# Mutations in a minibinder designed against an MmcQ/YjbR family protein

Target, an MmcQ/YjbR family DNA-binding protein from Phenylobacterium sp.: MTSPPPAAVPQASALRAAIQAMPGAGGSPLALPSARGVTLWKVMGRMFAIQTDAPKNQSVILKCDPHLAEILKQQYAGVGHRSHLDRRFWISVTLDADVPLAETQRLVAHSYDLVRAGLTRKQKAELEALAT

Starting binder, a three-helix design of 74 residues: GIDPSDLSEEGVLSIAFALEDLGEDFPDNPELRRYRAAFRRAVAGDGADYSEASKRRLFRRIYRLIRRLNRELA

The site combines hydrophobic strand residues of the target (Leu40, Met47, Ile50, Ile61), its basic Lys42 and Arg46, and a loop running from Arg82 to Phe89. The binder faces it mainly with helix 1. All structures and effects on binding here are computed predictions, with nothing measured. Each round mutates the running best, initially the starting binder, and is compared with it.

## Round 1: E20D

Binder Glu20, in helix 1, lies against target Leu40, Lys42 and Met47 and forms a salt bridge with Lys42. The calculation disfavors shortening it to aspartate. Asp20 touches target Met47 and hydrogen-bonds to its backbone, but loses Leu40 and Lys42, while binder Glu24 loses its own bond to that backbone. The charge is unchanged, so reach probably matters.

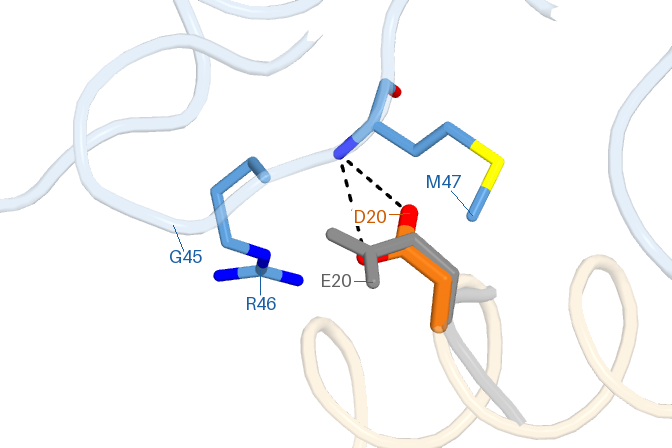
E20D near target Gly45, Arg46 and Met47, with the old binder overlaid on the new pose, the old side chain gray, the new orange and target residues blue. Dashes in these pictures mark polar contacts in a single prediction; the text counts only contacts that most of the models share.

## Round 2: I2A/E24K

Binder Ile2, in the N-terminal loop, rests on target His84. Glu24, in helix 1, pairs with target Arg46 and hydrogen-bonds to the Met47 backbone. The double mutant is predicted to bind more weakly. It docks differently, with Ala2 on target Leu32 and Lys24 grazing Asn57. Charge reversal beside Arg46 is a plausible cause, although trimming Ile2 may contribute.

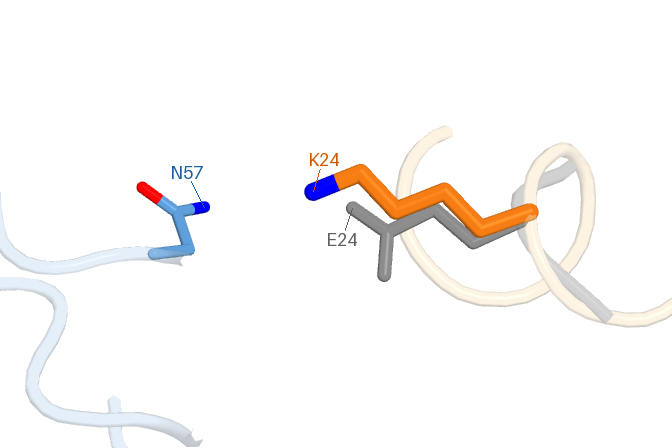
E24K and target Asn57, with the old binder overlaid on the new pose.

## Round 3: F17W

Binder Phe17, midway along helix 1, sits on target Ile50 and Ile61. Tryptophan here is computed to be unfavorable. Trp17 touches the same isoleucines, so the contacts offer no explanation; the larger ring may fit less comfortably.

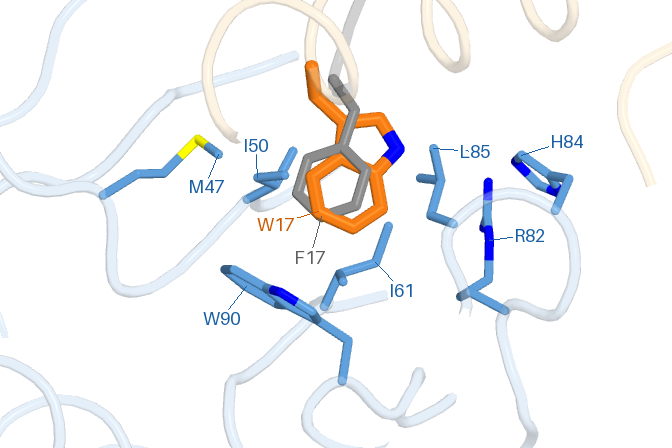
F17W among target Met47, Ile50, Ile61, Arg82, His84, Leu85 and Trp90.

## Round 4: E20Q/E24L

These mutations neutralize the binder glutamates that pair with target Lys42 and Arg46, respectively. The variant is strongly disfavored by the calculation. No reliable binding mode emerges. Losing acidic partners for this basic patch is the likely reason, but the two effects cannot be separated.

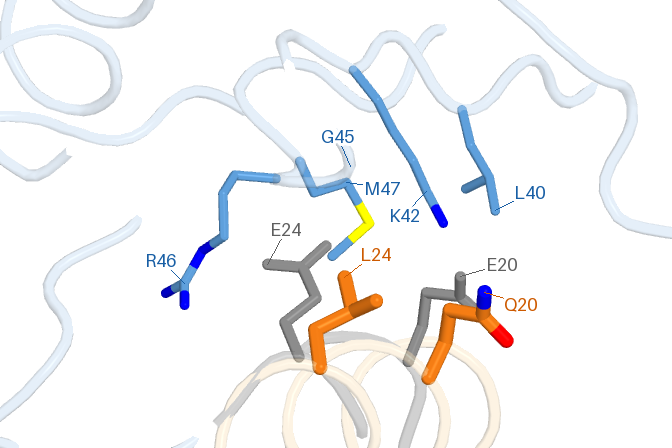
E20Q/E24L overlaid on the earlier pose, near target Leu40, Lys42, Gly45, Arg46 and Met47.

## Round 5: A74P

Ala74, the binder's C-terminal residue, has no consistent target contact. With proline there, the design is predicted to bind more tightly and becomes the running best. Pro74 only brushes target Phe89, but helix 1 gains contacts with the target loop: Ser14 with Ser83, Ile15 with His84 and Phe17 with Leu85. The benefit may therefore come indirectly, from a small adjustment in seating.

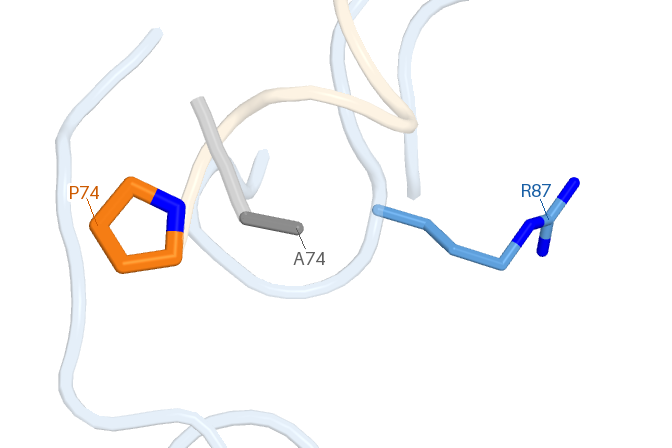
A74P beside target Arg87.

## Round 6: E9P

In the running best, binder Glu9, early in helix 1, touches target Ser34. The calculation disfavors proline at this position. Pro9 has no lasting contact, and the loop contacts gained with A74P disappear, although binder Asp25 pairs with target Arg88 and binder Asn70 meets Arg87. Proline's constrained backbone may disturb how the helix begins.

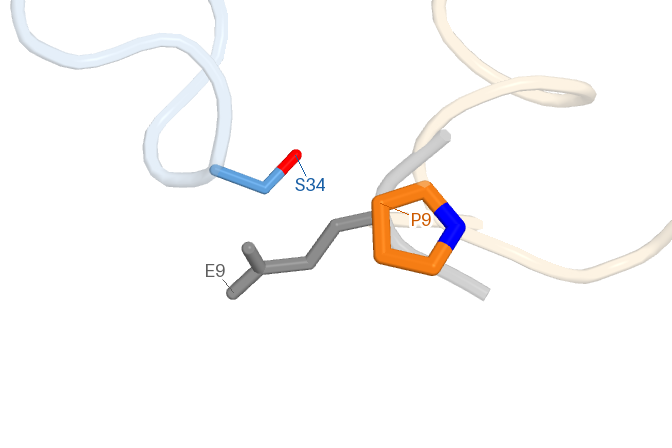
E9P beside target Ser34.

## Round 7: F17G/N70G

Binder Phe17 now contacts target Leu30, Val38, Ile50, Ile61 and Leu85, while Asn70, in helix 3, makes a backbone hydrogen bond to target Arg88. Predicted binding is far weaker with glycine at both positions. The binder shifts, Gly17 scarcely reaches target Met47 and His84, and Gly70 loses contact. Vacating the hydrophobic patch probably costs most, though glycine can also destabilize either helix.

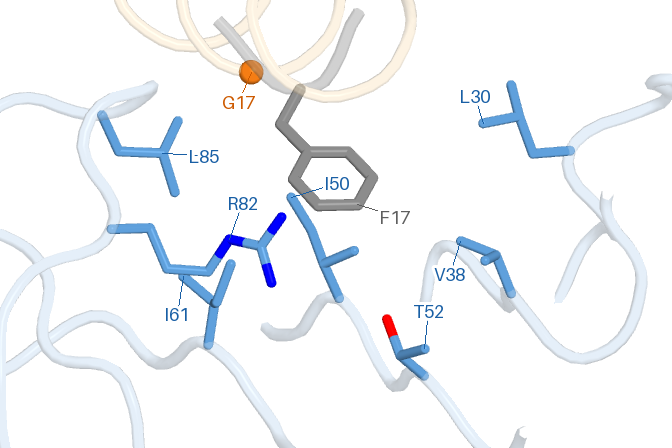
F17G among target Leu30, Val38, Ile50, Thr52, Ile61, Arg82 and Leu85.

## Round 8: R64F

Binder Arg64, in helix 3, makes no persistent contact with the target. Its replacement by phenylalanine is computed to be unfavorable. Phe64 also stays clear. Elsewhere, binder Asp21 and Asp25 gain salt bridges to target Arg88, while binder Glu9, Ser14 and Ile15 lose their contacts. Any effect seems indirect, and its cause is unclear.

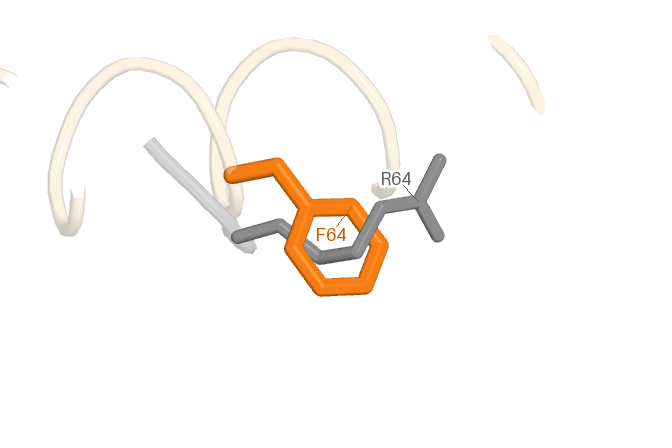
R64F, with no target residue close enough to be drawn.

## Round 9: V12Q/E20S

In helix 1, binder Val12 only skims target Ser34, whereas Glu20 lies on target Leu40 and Met47 and pairs with Lys42. The calculation strongly disfavors this combination. It yields no dependable pose. Serine lacks both the length and the charge of glutamate, which fits the E20D result, but Gln12 may share responsibility.

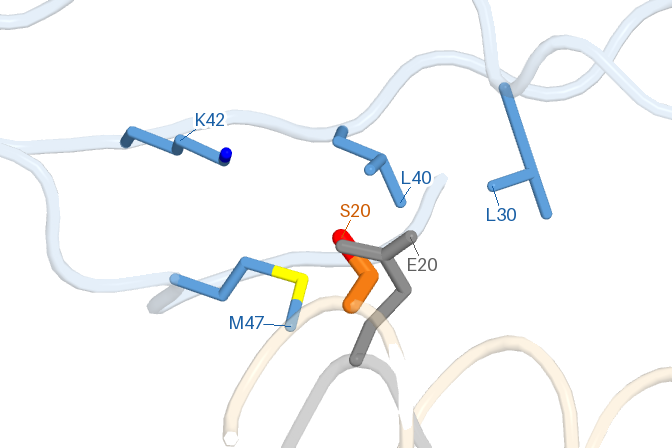
E20S near target Leu30, Leu40, Lys42 and Met47.

## Round 10: E24V

Binder Glu24 bridges target Lys42 and Arg46, rests on Arg46 and Met47, and hydrogen-bonds to the Met47 backbone. The valine mutant is predicted to bind much more weakly. Val24 retains only contact with Arg46, and the binder moves, losing the contacts of its Glu9, Ser14 and Ile15. This single mutation suggests that the polar interactions at position 24 help hold the whole helix in place.

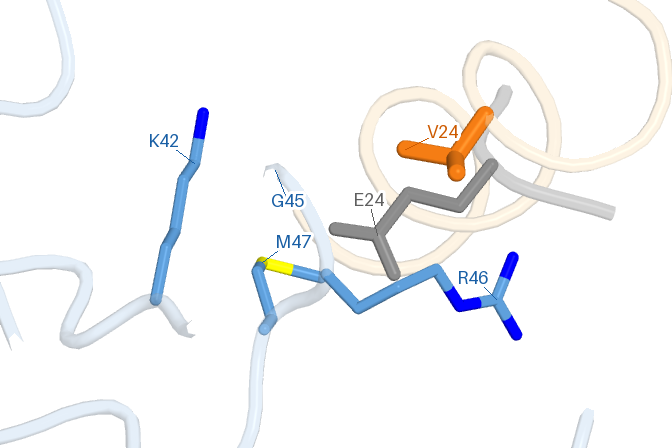
E24V near target Lys42, Gly45, Arg46 and Met47.

## Round 11: E20A/N70Q

Here the binder's Glu20, partner of target Lys42, becomes alanine, and its Asn70, with a backbone hydrogen bond to target Arg88, becomes glutamine. Together they are computed to be highly unfavorable. The complex has no well-defined arrangement. Alanine can supply neither the salt bridge nor glutamate's reach, making it the likelier cause, though this round does not isolate it.

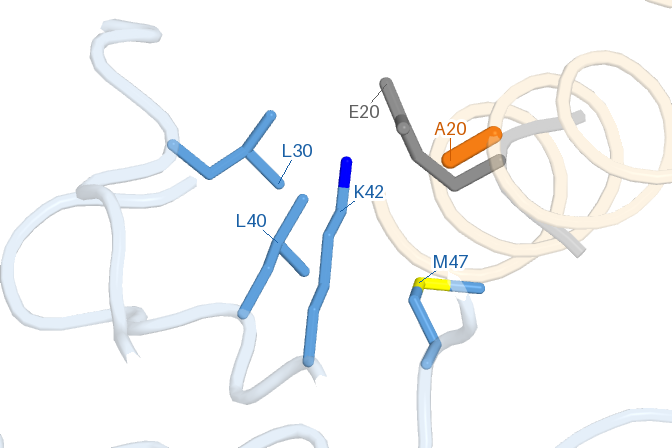
E20A near target Leu30, Leu40, Lys42 and Met47.

## Round 12: E24D/N70Q

Binder Glu24, which engages target Lys42, Arg46 and Met47, is shortened, and Asn70, beside target Arg88, is lengthened. The calculation favors the pair, and both join Pro74 in the running best. Asp24 keeps the Lys42 salt bridge and the Met47 backbone bond, and touches Arg46 without pairing with it. Gln70 hydrogen-bonds to the backbone of target His84 and lies against Asp86, although binder Ile15 leaves His84. Glutamine's reach may secure the loop while aspartate preserves the needed charge. Its acceptability here also points to Ala20 as the problem in round 11.

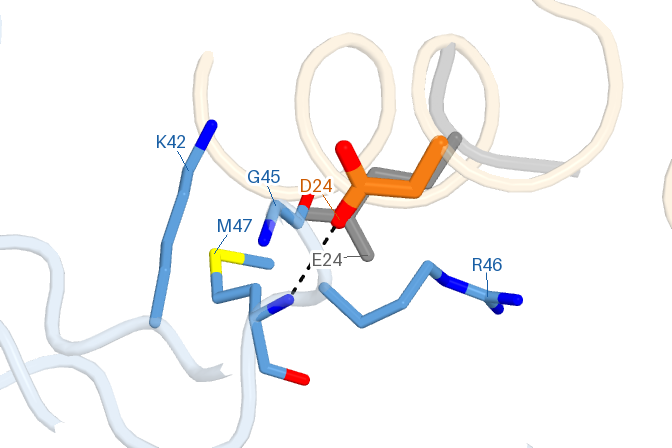
E24D near target Lys42, Gly45, Arg46 and Met47.

## Round 13: D21A

Binder Asp21, in helix 1, contacts target Leu85 and Trp90 and hydrogen-bonds to the latter. Alanine is computed to be favorable and is carried forward. Ala21 still touches Trp90, and binder Ser14 gains a backbone-to-backbone hydrogen bond with target His84. A small, helix-friendly side chain may suit these largely nonpolar neighbors better than a carboxylate, even at the price of a hydrogen bond.

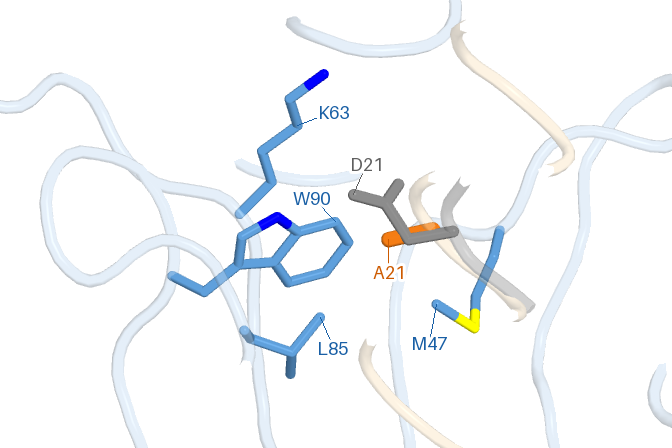
D21A near target Met47, Lys63, Leu85 and Trp90.

## Round 14: F39R/I66T

Binder Phe39, in helix 2, and Ile66, in helix 3, make only glancing contact with target Leu32 and His84, respectively. Replacing both is predicted to weaken binding greatly. No trustworthy pose is found. Such marginal contacts hardly explain this; one or both hydrophobic residues may instead support the binder's own fold.

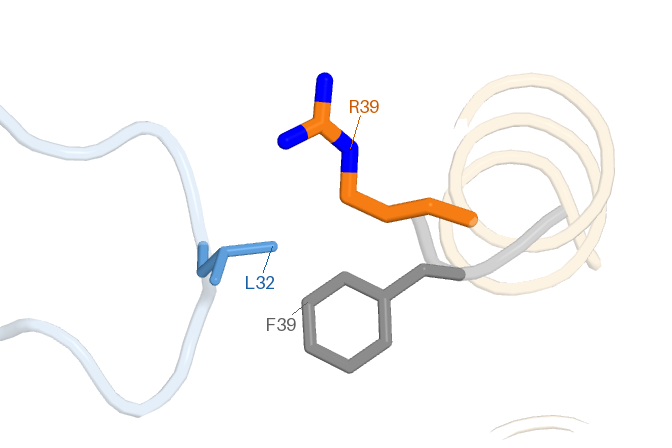
F39R overlaid on the earlier pose, beside target Leu32.

## Round 15: D24E

In the running best, binder Asp24 touches target Arg46 and hydrogen-bonds to the Met47 backbone. Restoring glutamate leaves predicted binding about the same, and Asp24 is retained. Glu24 adds a salt bridge to target Lys42, a backbone hydrogen bond to Arg46 and packing against Met47, while binder Ala21 loses target Trp90. Either acid appears to serve, suggesting that Gln70 supplied the gain in round 12.

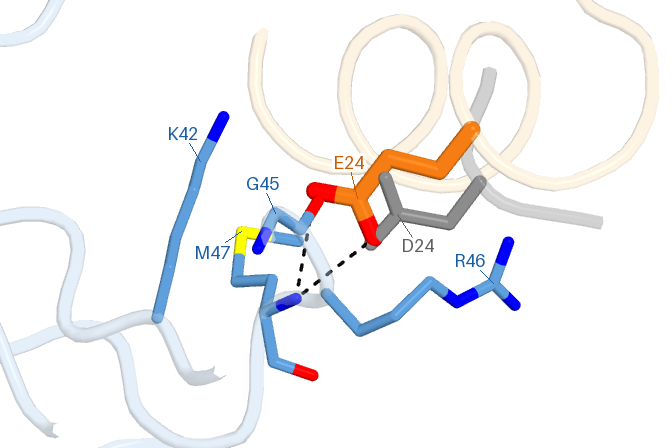
D24E near target Lys42, Gly45, Arg46 and Met47.

## Round 16: F17R

Binder Phe17 covers target Leu30, Val38, Ile50, Ile61 and Leu85. Arginine in its place is disfavored by the calculation. Arg17 keeps the isoleucines and Leu85 but loses Leu30 and Val38, and it approaches the like-charged target Arg82. The backbone bond between binder Ser14 and target His84 also goes. Poorer hydrophobic coverage and charge repulsion are the probable reasons.

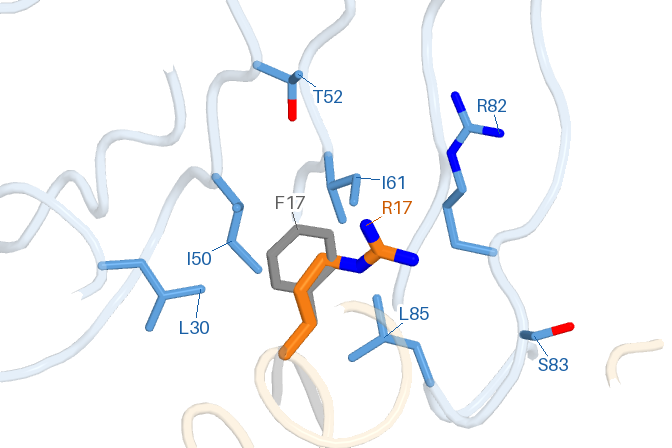
F17R among target Leu30, Ile50, Thr52, Ile61, Arg82, Ser83 and Leu85.

## The final design

The overall best is the round 13 design, D21A/E24D/N70Q/A74P. It has a confidently modelled interface and is predicted to bind far more tightly than the starting binder.

Final sequence: GIDPSDLSEEGVLSIAFALEALGDDFPDNPELRRYRAAFRRAVAGDGADYSEASKRRLFRRIYRLIRRLQRELP

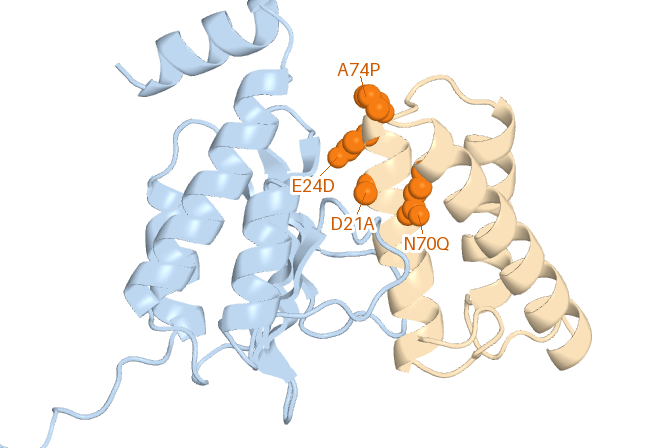
The whole final complex, with the target pale blue, the binder pale orange and side chains that differ from the start as orange spheres.

## What the target wants from a binder

The predictions favor an interface carried by helix 1, with phenylalanine at binder position 17 on the hydrophobic patch around target Ile50 and Ile61. Tryptophan and arginine both fare worse there. Toward the target's basic patch, position 20 appears to need glutamate's length and charge to reach Lys42, whereas position 24 accepts either acid beside Arg46 and the Met47 backbone. At position 21, alanine is preferred to aspartate against target Trp90.

Along the target loop, the favored design places binder Ser14 and Gln70 in hydrogen bonds with the His84 backbone. Binder Glu10 and Asp25 pair with target Arg82 and Arg46, though neither is tested by mutation. Proline is favored at the binder's C terminus, probably indirectly.

The calculations argue against removing or reversing the charges at binder positions 20 and 24, placing proline at 9 or phenylalanine at 64, and making Phe39 and Ile66 polar together.